User: The target is the Stage 0 sporulation protein A homolog from a Clostridiaceae bacterium.

Target sequence: MENATVLSVIVVEDSQYFADLTVRILKRSGLKLKSRIVSTKSALLEALKEDRYDIILSDNVMPGFSALSALEIKNDMCSDIPFIIVSEDVSQKDLEEAFRNGCDSYVPKERITDLPKVVRQVLSASDHGM

Starting nanobody, numbered sequentially: EVQLVESGGGLVQPGGSLRLSCAASGRTEGILLPGWFRQAPGKGRELVASISGEDGEIYYPDSVEGRFTISRDNAKRMVYLQMNSLRAEDTAVYYCAARYLISEGTYVAYWGQGTQVTVSS

Predicted structure:
Amino acid sequence: MENATVLSVIVVEDSQYFADLTVRILKRSGLKLKSRIVSTKSALLEALKEDRYDIILSDNVMPGFSALSALEIKNDMCSDIPFIIVSEDVSQKDLEEAFRNGCDSYVPKERITDLPKVVRQVLSASDHGM
Amino acid sequence: EVQLVESGGGLVQPGGSLRLSCAASGRTEGILLPGWFRQAPGKGRELVASISGEDGEIYYPDSVEGRFTISRDNAKRMVYLQMNSLRAEDTAVYYCAARYLISEGTYVAYWGQGTQVTVSS
Repeated sequence: MENATVLSVIVVEDSQYFADLTVRILKRSGLKLKSRIVSTKSALLEALKEDRYDIILSDNVMPGFSALSALEIKNDMCSDIPFIIVSEDVSQKDLEEAFRNGCDSYVPKERITDLPKVVRQVLSASDHGM
Repeated sequence: EVQLVESGGGLVQPGGSLRLSCAASGRTEGILLPGWFRQAPGKGRELVASISGEDGEIYYPDSVEGRFTISRDNAKRMVYLQMNSLRAEDTAVYYCAARYLISEGTYVAYWGQGTQVTVSS
């Protein structure tokens, strides 16, 4: 399909298990993707300097690094990249703060099978909003 | 599915006013943080105004506080942005946005197509 080109994805996640699961679920849904997994602020900065990406998928809490911090880096460097938080419990207050700062969507980890639909929706909305 | 459609943009002189409207259609239950964003050429998309789903608190960044007012008419499924005392730096495409609940805890962003606001002498 013409619009099924290879998607460049950053996964910001310190759990190898969940990073691998995230990529596997997206691939199994029929998305063709290349992924880069980062778990630190410096690694995220390096990744965004080196390449262009279509979407960022970020855990909310990592040692010394949060989804809000990752979102700030994205907004500073490449504000147009869609950003999805994929995490265990996030309070509504914290989620609204992330949305105010340009986070596009949230998927609880226990609902990770929703992620392909959310990714497709977010990418479709980004195309329309460009 | 949810669709958001903005209207009310246009060309206006500095100091002028515009009122933007956002009509939501489709299933809109479970909407979180309805609001307005804007994107100027070569710049990132930034928040202009939002309404908290938790407590109804309205938020404005410093750049527009006192000049812009967000309001909502739930019966008509409308969100509005009144923009007064417009400045050249307010020139941007303005987007209506909200996050829609699609399952327990999962939110998906919906954005309108945008409406151009140009502030020029």

Model: All structures and outcomes here are computed predictions, not laboratory measurements.

User: What do R99F and T106V do?

Model: Binder R99 lies against target F99 and hydrogen-bonds to the backbone there and at C103, while binder T106 bonds to target D114. The pair ranks better and becomes the baseline. The new phenylalanine touches target L95, F99 and S105, and the valine meets R111. A ring probably suits this hydrophobic patch better than a charge, though neither replacement can be credited alone.

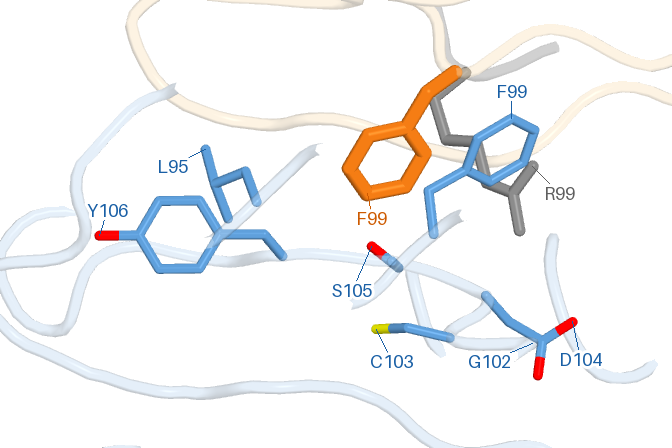
R99F near target L95, F99 and S105, with the old side chain gray, the new one orange and target residues blue. Throughout, dashed lines are the polar contacts of just the one model drawn; the discussion ignores those that don't recur across predictions.

User: What about Y59E, A97F and Y107M?

Model: Binder Y59 touches target R100, A97 grazes target F99, and Y107 rests on target L95 and Y106. The calculation disfavors this set, so the baseline stays. Methionine keeps the backbone bonds to target S105 and Y106 but loses the packing on Y106, and F97 finds no stable partner. Either losing the ring at 107 or adding bulk at 97 could be responsible.

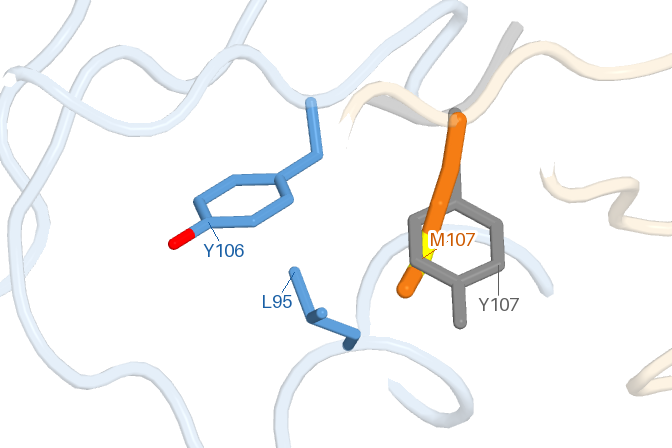
Y107M beside target L95 and Y106.

User: How do E54D and Y110D fare?

Model: Binder E54 contacts target Q92 and E96, and Y110 hydrogen-bonds to target Q121. Both replacements are predicted to be tolerated, but are not kept. D54 retains its contacts without crowding the like charge of E96, while D110 loses Q121. These effects may be small, or may cancel.

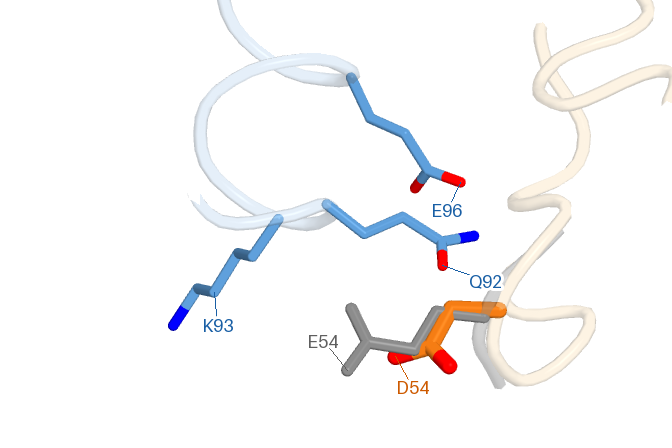
E54D near target Q92, K93 and E96.

User: And E104D with Y107W?

Model: Binder E104 only skims target P108 and R111, while Y107 sits against target L95 and Y106. The ranking hardly moves, and the baseline holds. Tryptophan gives up L95 but keeps the packing on Y106 and the backbone bonds, suggesting that another aromatic ring can serve here.

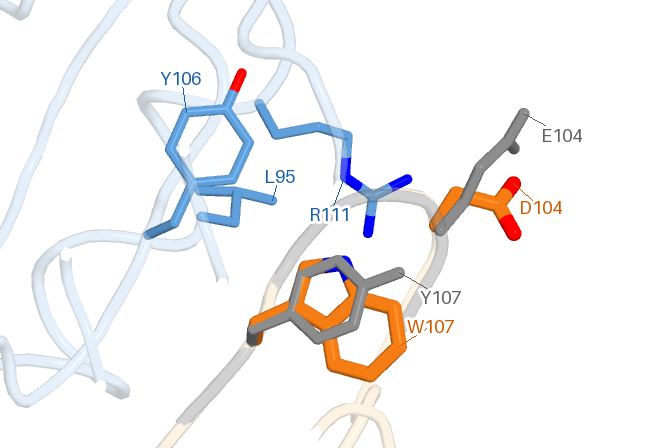
Y107W and E104D with target L95, Y106 and R111.

User: What happens with P34N, V108L and A109T?

Model: Binder P34 has no lasting contact, V108 touches target Q121, and A109 meets target F99 and pairs with the D104 backbone. This variant outperforms the baseline in silico and takes its place. Threonine keeps alanine's contacts and adds a hydrogen bond to the target C103 backbone, while N34 and L108 make only glancing contact. Binder F37 and A97 also gain packing, although two bonds to target E96 disappear. The small hydroxyl side chain plausibly helps, but its effect is not isolated.

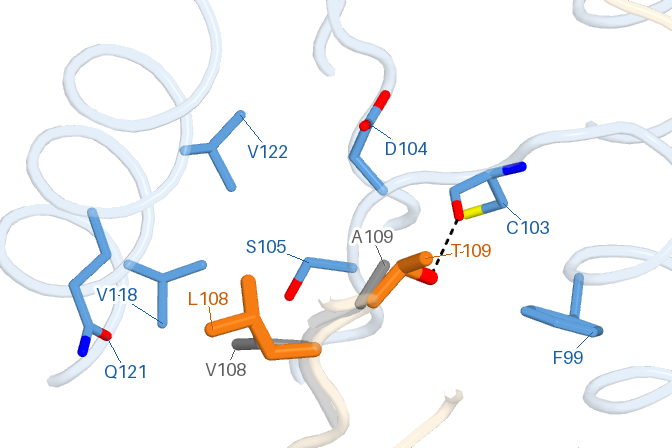
A109T and V108L near target F99, C103, D104 and Q121.

User: What follows from G35P, E104D and T109R?

Model: Binder G35 grazes target F99, the E104 backbone bonds to target R111, and T109 engages target F99, C103 and D104. The combination is predicted to be harmful and is dropped. Arginine forms a salt bridge with target D104 but loses F99 and C103, and binder F37 also leaves target F99. The charge pair apparently cannot offset the poorer fit, to which proline may contribute.

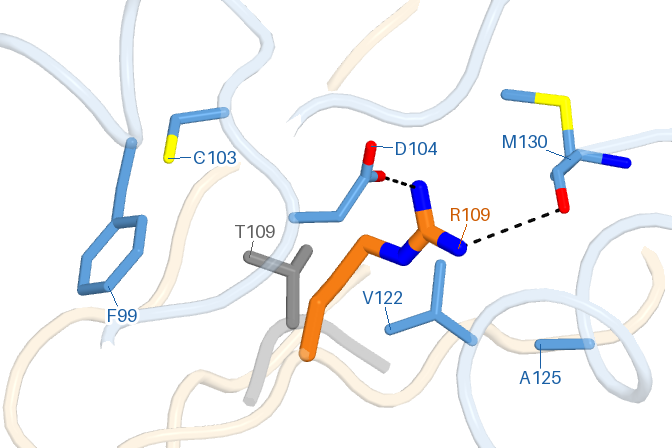
T109R beside target F99, C103 and D104.

User: Suppose G35L is paired with Y107W?

Model: Binder G35 sits at the edge of target F99, and Y107 covers target L95 and Y106. This step ranks far worse and is discarded. Leucine reaches target R100, while binder L33, F37 and A97 all lose target F99. Since Y107W is tolerated on an earlier baseline, the likelier cause is bulk at 35 disrupting the cluster around that ring.

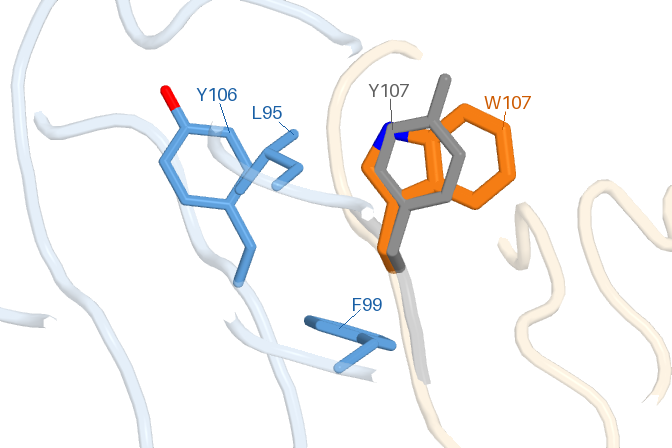
Y107W near target L95, F99 and Y106.

User: What about L32I, N34D and T109M?

Model: Binder L32 lies on target Q92 and E96, N34 brushes target F99, and T109 bonds to the target C103 backbone. The set underperforms in silico, leaving the baseline in place. Methionine adds contact with target G102 but has no hydroxyl for C103, and I32 loses its partners. The missing hydrogen bond is a plausible cause, though the new charge at 34 could matter too.

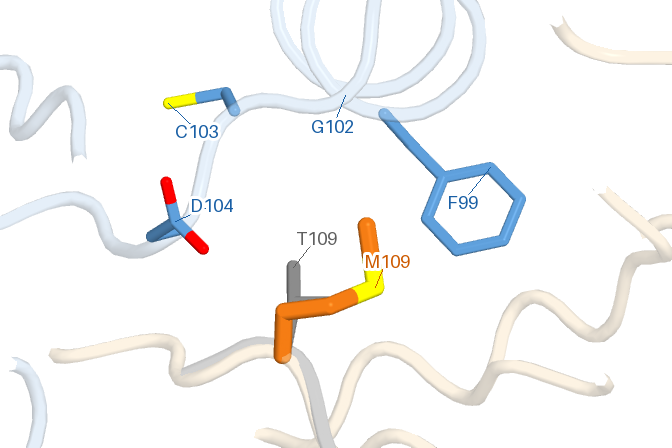
T109M with target F99, G102, C103 and D104.

User: How do L32H, A97L and V106M compare?

Model: Binder L32 touches target Q92 and E96, A97 touches target F99, and V106 touches target R111. The calculation strongly disfavors these replacements, and none is kept. The nanobody shifts, with methionine now on target P108 and E110, and binder L33 away from target E96 and F99. Larger side chains at 97 and 106 may not fit the earlier arrangement.

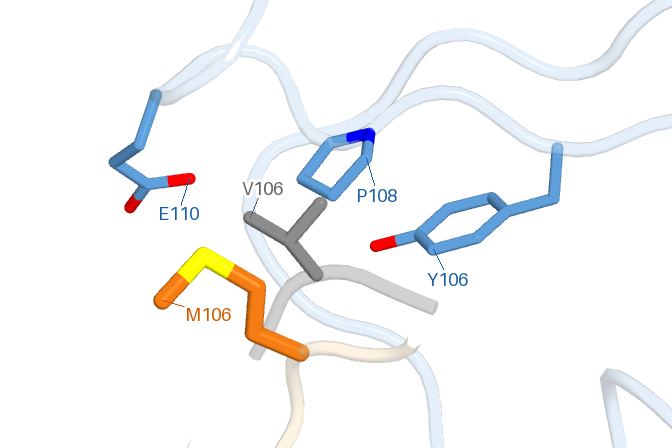
V106M near target Y106, P108 and E110, with the old binder laid onto the new pose.

User: And L32N, F99L and G105R?

Model: Binder L32 meets target Q92 and E96, binder F99 meets target L95 and F99, and G105 skims target Y106 and P108. These are predicted to be harmless, with no change of baseline. Leucine keeps both hydrophobic contacts, so position 99 seems not to need a ring. Arginine makes a salt bridge with target E110, while N32 loses contact.

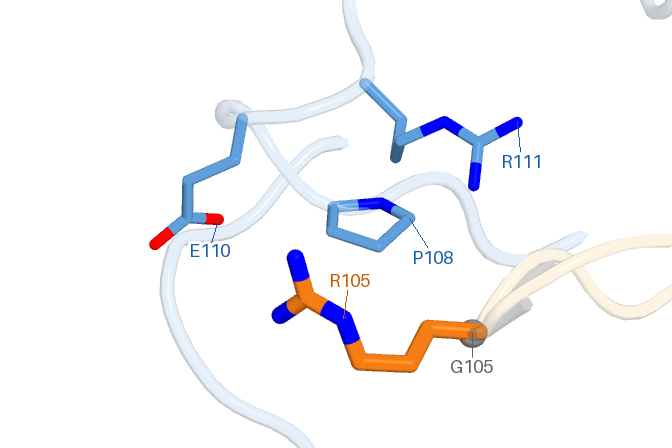
G105R beside target P108, E110 and R111.

User: What do L32D, G105S and Y107R do?

Model: Binder L32 rests on target Q92 and E96, G105 lies near target P108, and Y107 lies against target L95 and Y106. The set is predicted to be very damaging and is dropped. Arginine keeps the backbone bonds but trades tyrosine's packing for target F99, which binder L33 and F37 lose. A charge probably suits this patch poorly, and D32, now out of contact, may be repelled by E96.

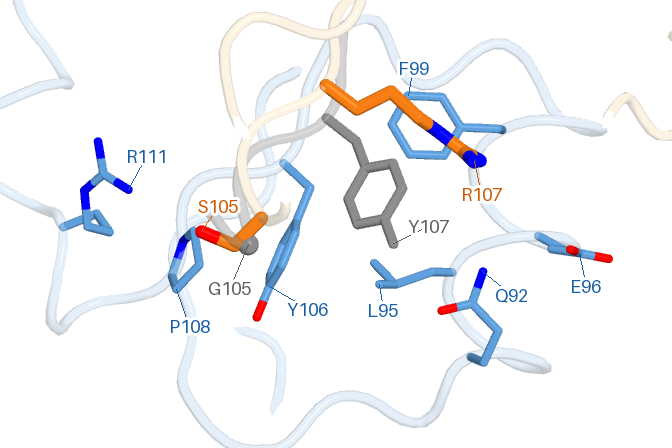
Y107R and G105S with target L95, F99, Y106 and P108.

User: What about L33I with G35S?

Model: Binder L33 contacts target E96 and F99, and G35 just reaches the latter. The pair ranks worse, so the baseline stands. Both new residues touch target F99, and salt bridges form to target K93, but binder F37 loses target R100 and G102, and Q39 loses target D80. Even a small side chain at 35 may displace the framework, although branching at 33 could too.

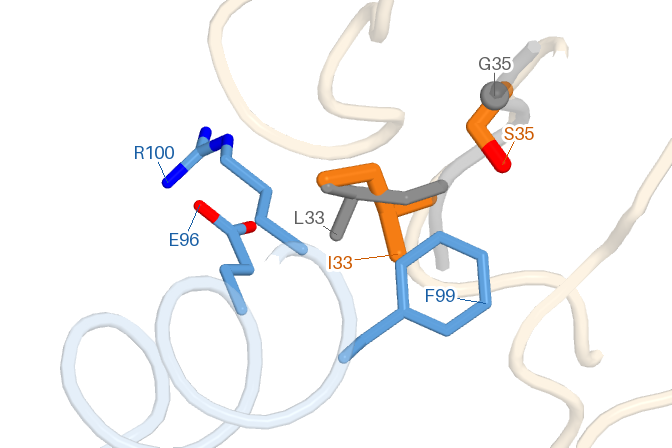
L33I and G35S near target E96, F99 and R100.

User: And L33D with Y107I?

Model: Binder L33 leans on target E96 and F99, and Y107 on target L95 and Y106. This variant underperforms heavily in silico and is not kept. Its placement is too uncertain for contacts to be read. Putting an acid beside E96 while removing an aromatic ring is a possible explanation, on chemical grounds only.

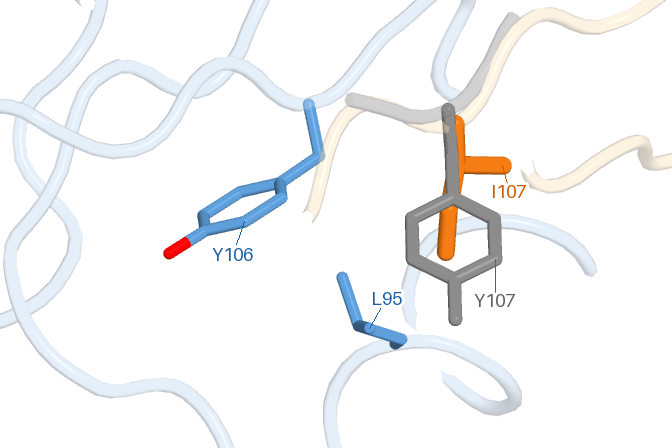
Y107I near target L95 and Y106, with the variant laid onto the earlier design's pose.

User: How do L32I, A98R and G105D fare?

Model: Binder L32 touches target Q92 and E96, while A98 grazes target F99 and G105 grazes target Y106 and P108. The variant ranks level with the baseline, which stays. Isoleucine keeps both contacts, arginine remains marginal, and aspartate rests on P108. This suggests that L32I is not the main liability in its earlier combination with N34D and T109M.

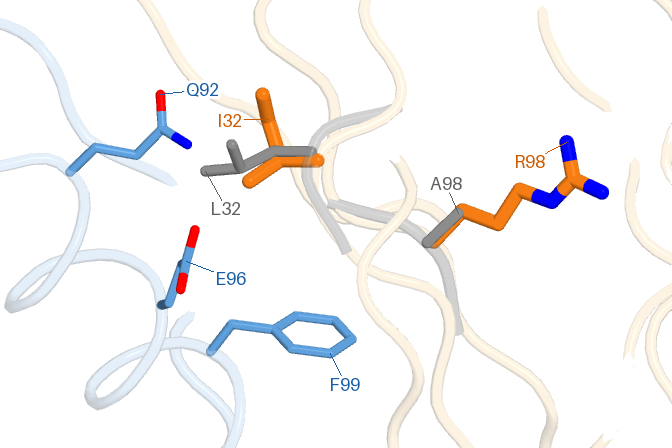
L32I and A98R with target Q92, E96 and F99.

User: What happens with G105Q, V106L and T109Y?

Model: Binder G105 lies near target P108, V106 touches target R111, and T109 engages target F99, C103 and D104. Predicted to be very harmful, the set is discarded. Q105 and L106 make little or no contact, and the new tyrosine keeps only target F99. Backbone pairing with target D104 and Y106 disappears, so the added bulk probably lifts CDR3, the third binding loop, off the target strand.

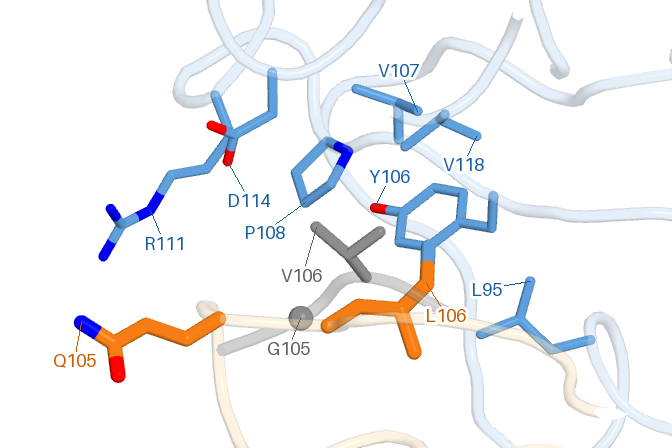
V106L and G105Q near target Y106, P108 and R111.

User: What about G53V and F99L?

Model: Binder G53 has no stable partner, and binder F99 sits on target L95 and F99. The pair is predicted to be tolerated, and the baseline is unchanged. Valine stays clear of the target and leucine again keeps both contacts, supporting the idea that hydrophobicity is what counts at 99.

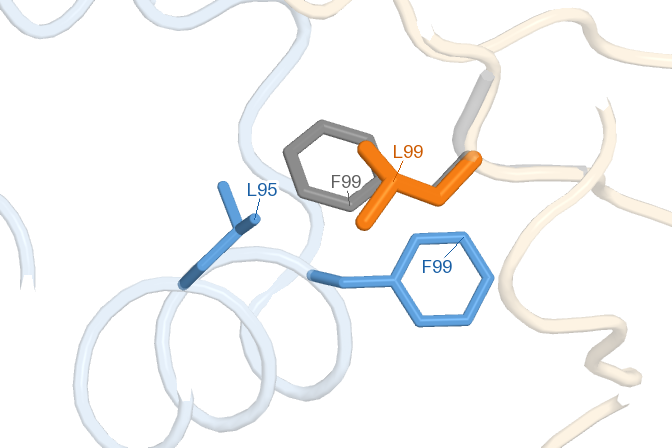
F99L beside target L95 and F99.

User: And A98M, F99I and Y107N?

Model: Binder A98 brushes target F99, binder F99 touches target L95 and F99, and Y107 touches target L95 and Y106. This step is disfavored by the calculation and is not adopted. Isoleucine and asparagine both touch target F99 but lose L95, and M98 makes no lasting contact. The backbone bonds at 107 survive, which points to lost hydrophobic packing as the cost.

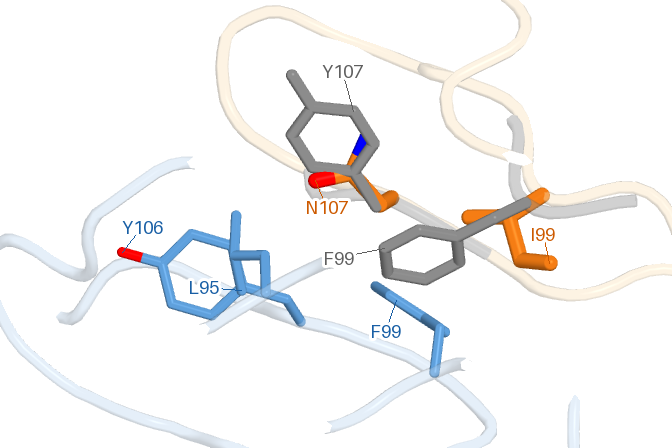
Y107N and F99I with target L95, F99 and Y106.

User: Which design ranks best overall?

Model: The one carrying R99F, T106V, P34N, V108L and A109T, which ranks better than the start and has a confidently predicted interface: EVQLVESGGGLVQPGGSLRLSCAASGRTEGILLNGWFRQAPGKGRELVASISGEDGEIYYPDSVEGRFTISRDNAKRMVYLQMNSLRAEDTAVYYCAAFYLISEGVYLTYWGQGTQVTVSS

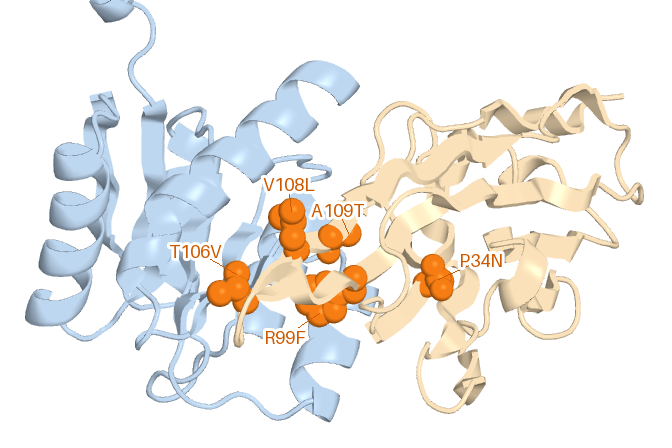
The whole final complex, with the target pale blue, the binder pale orange and side chains that differ from the start as orange spheres.

User: What does this target want from a binder?

Model: The predictions favor hydrophobic cover over target L95 and F99, together with CDR3 backbone pairing at target D104 and Y106. On the binder, that means phenylalanine or leucine at 99, an aromatic ring at 107, and threonine at 109 to reach the target C103 backbone. Binder L33, F37 and A97 complete the cluster around target F99, while V106 rests on target R111.

The calculation disfavors designs that replace binder G35 or L33, enlarge A97, V106 or T109, or remove the ring at 107, though these replacements come in combinations, so individual blame is an inference. Binder positions 32, 53, 54, 98, 105 and 110 accept some variation. New salt bridges do not appear to compensate for disturbing the central packing.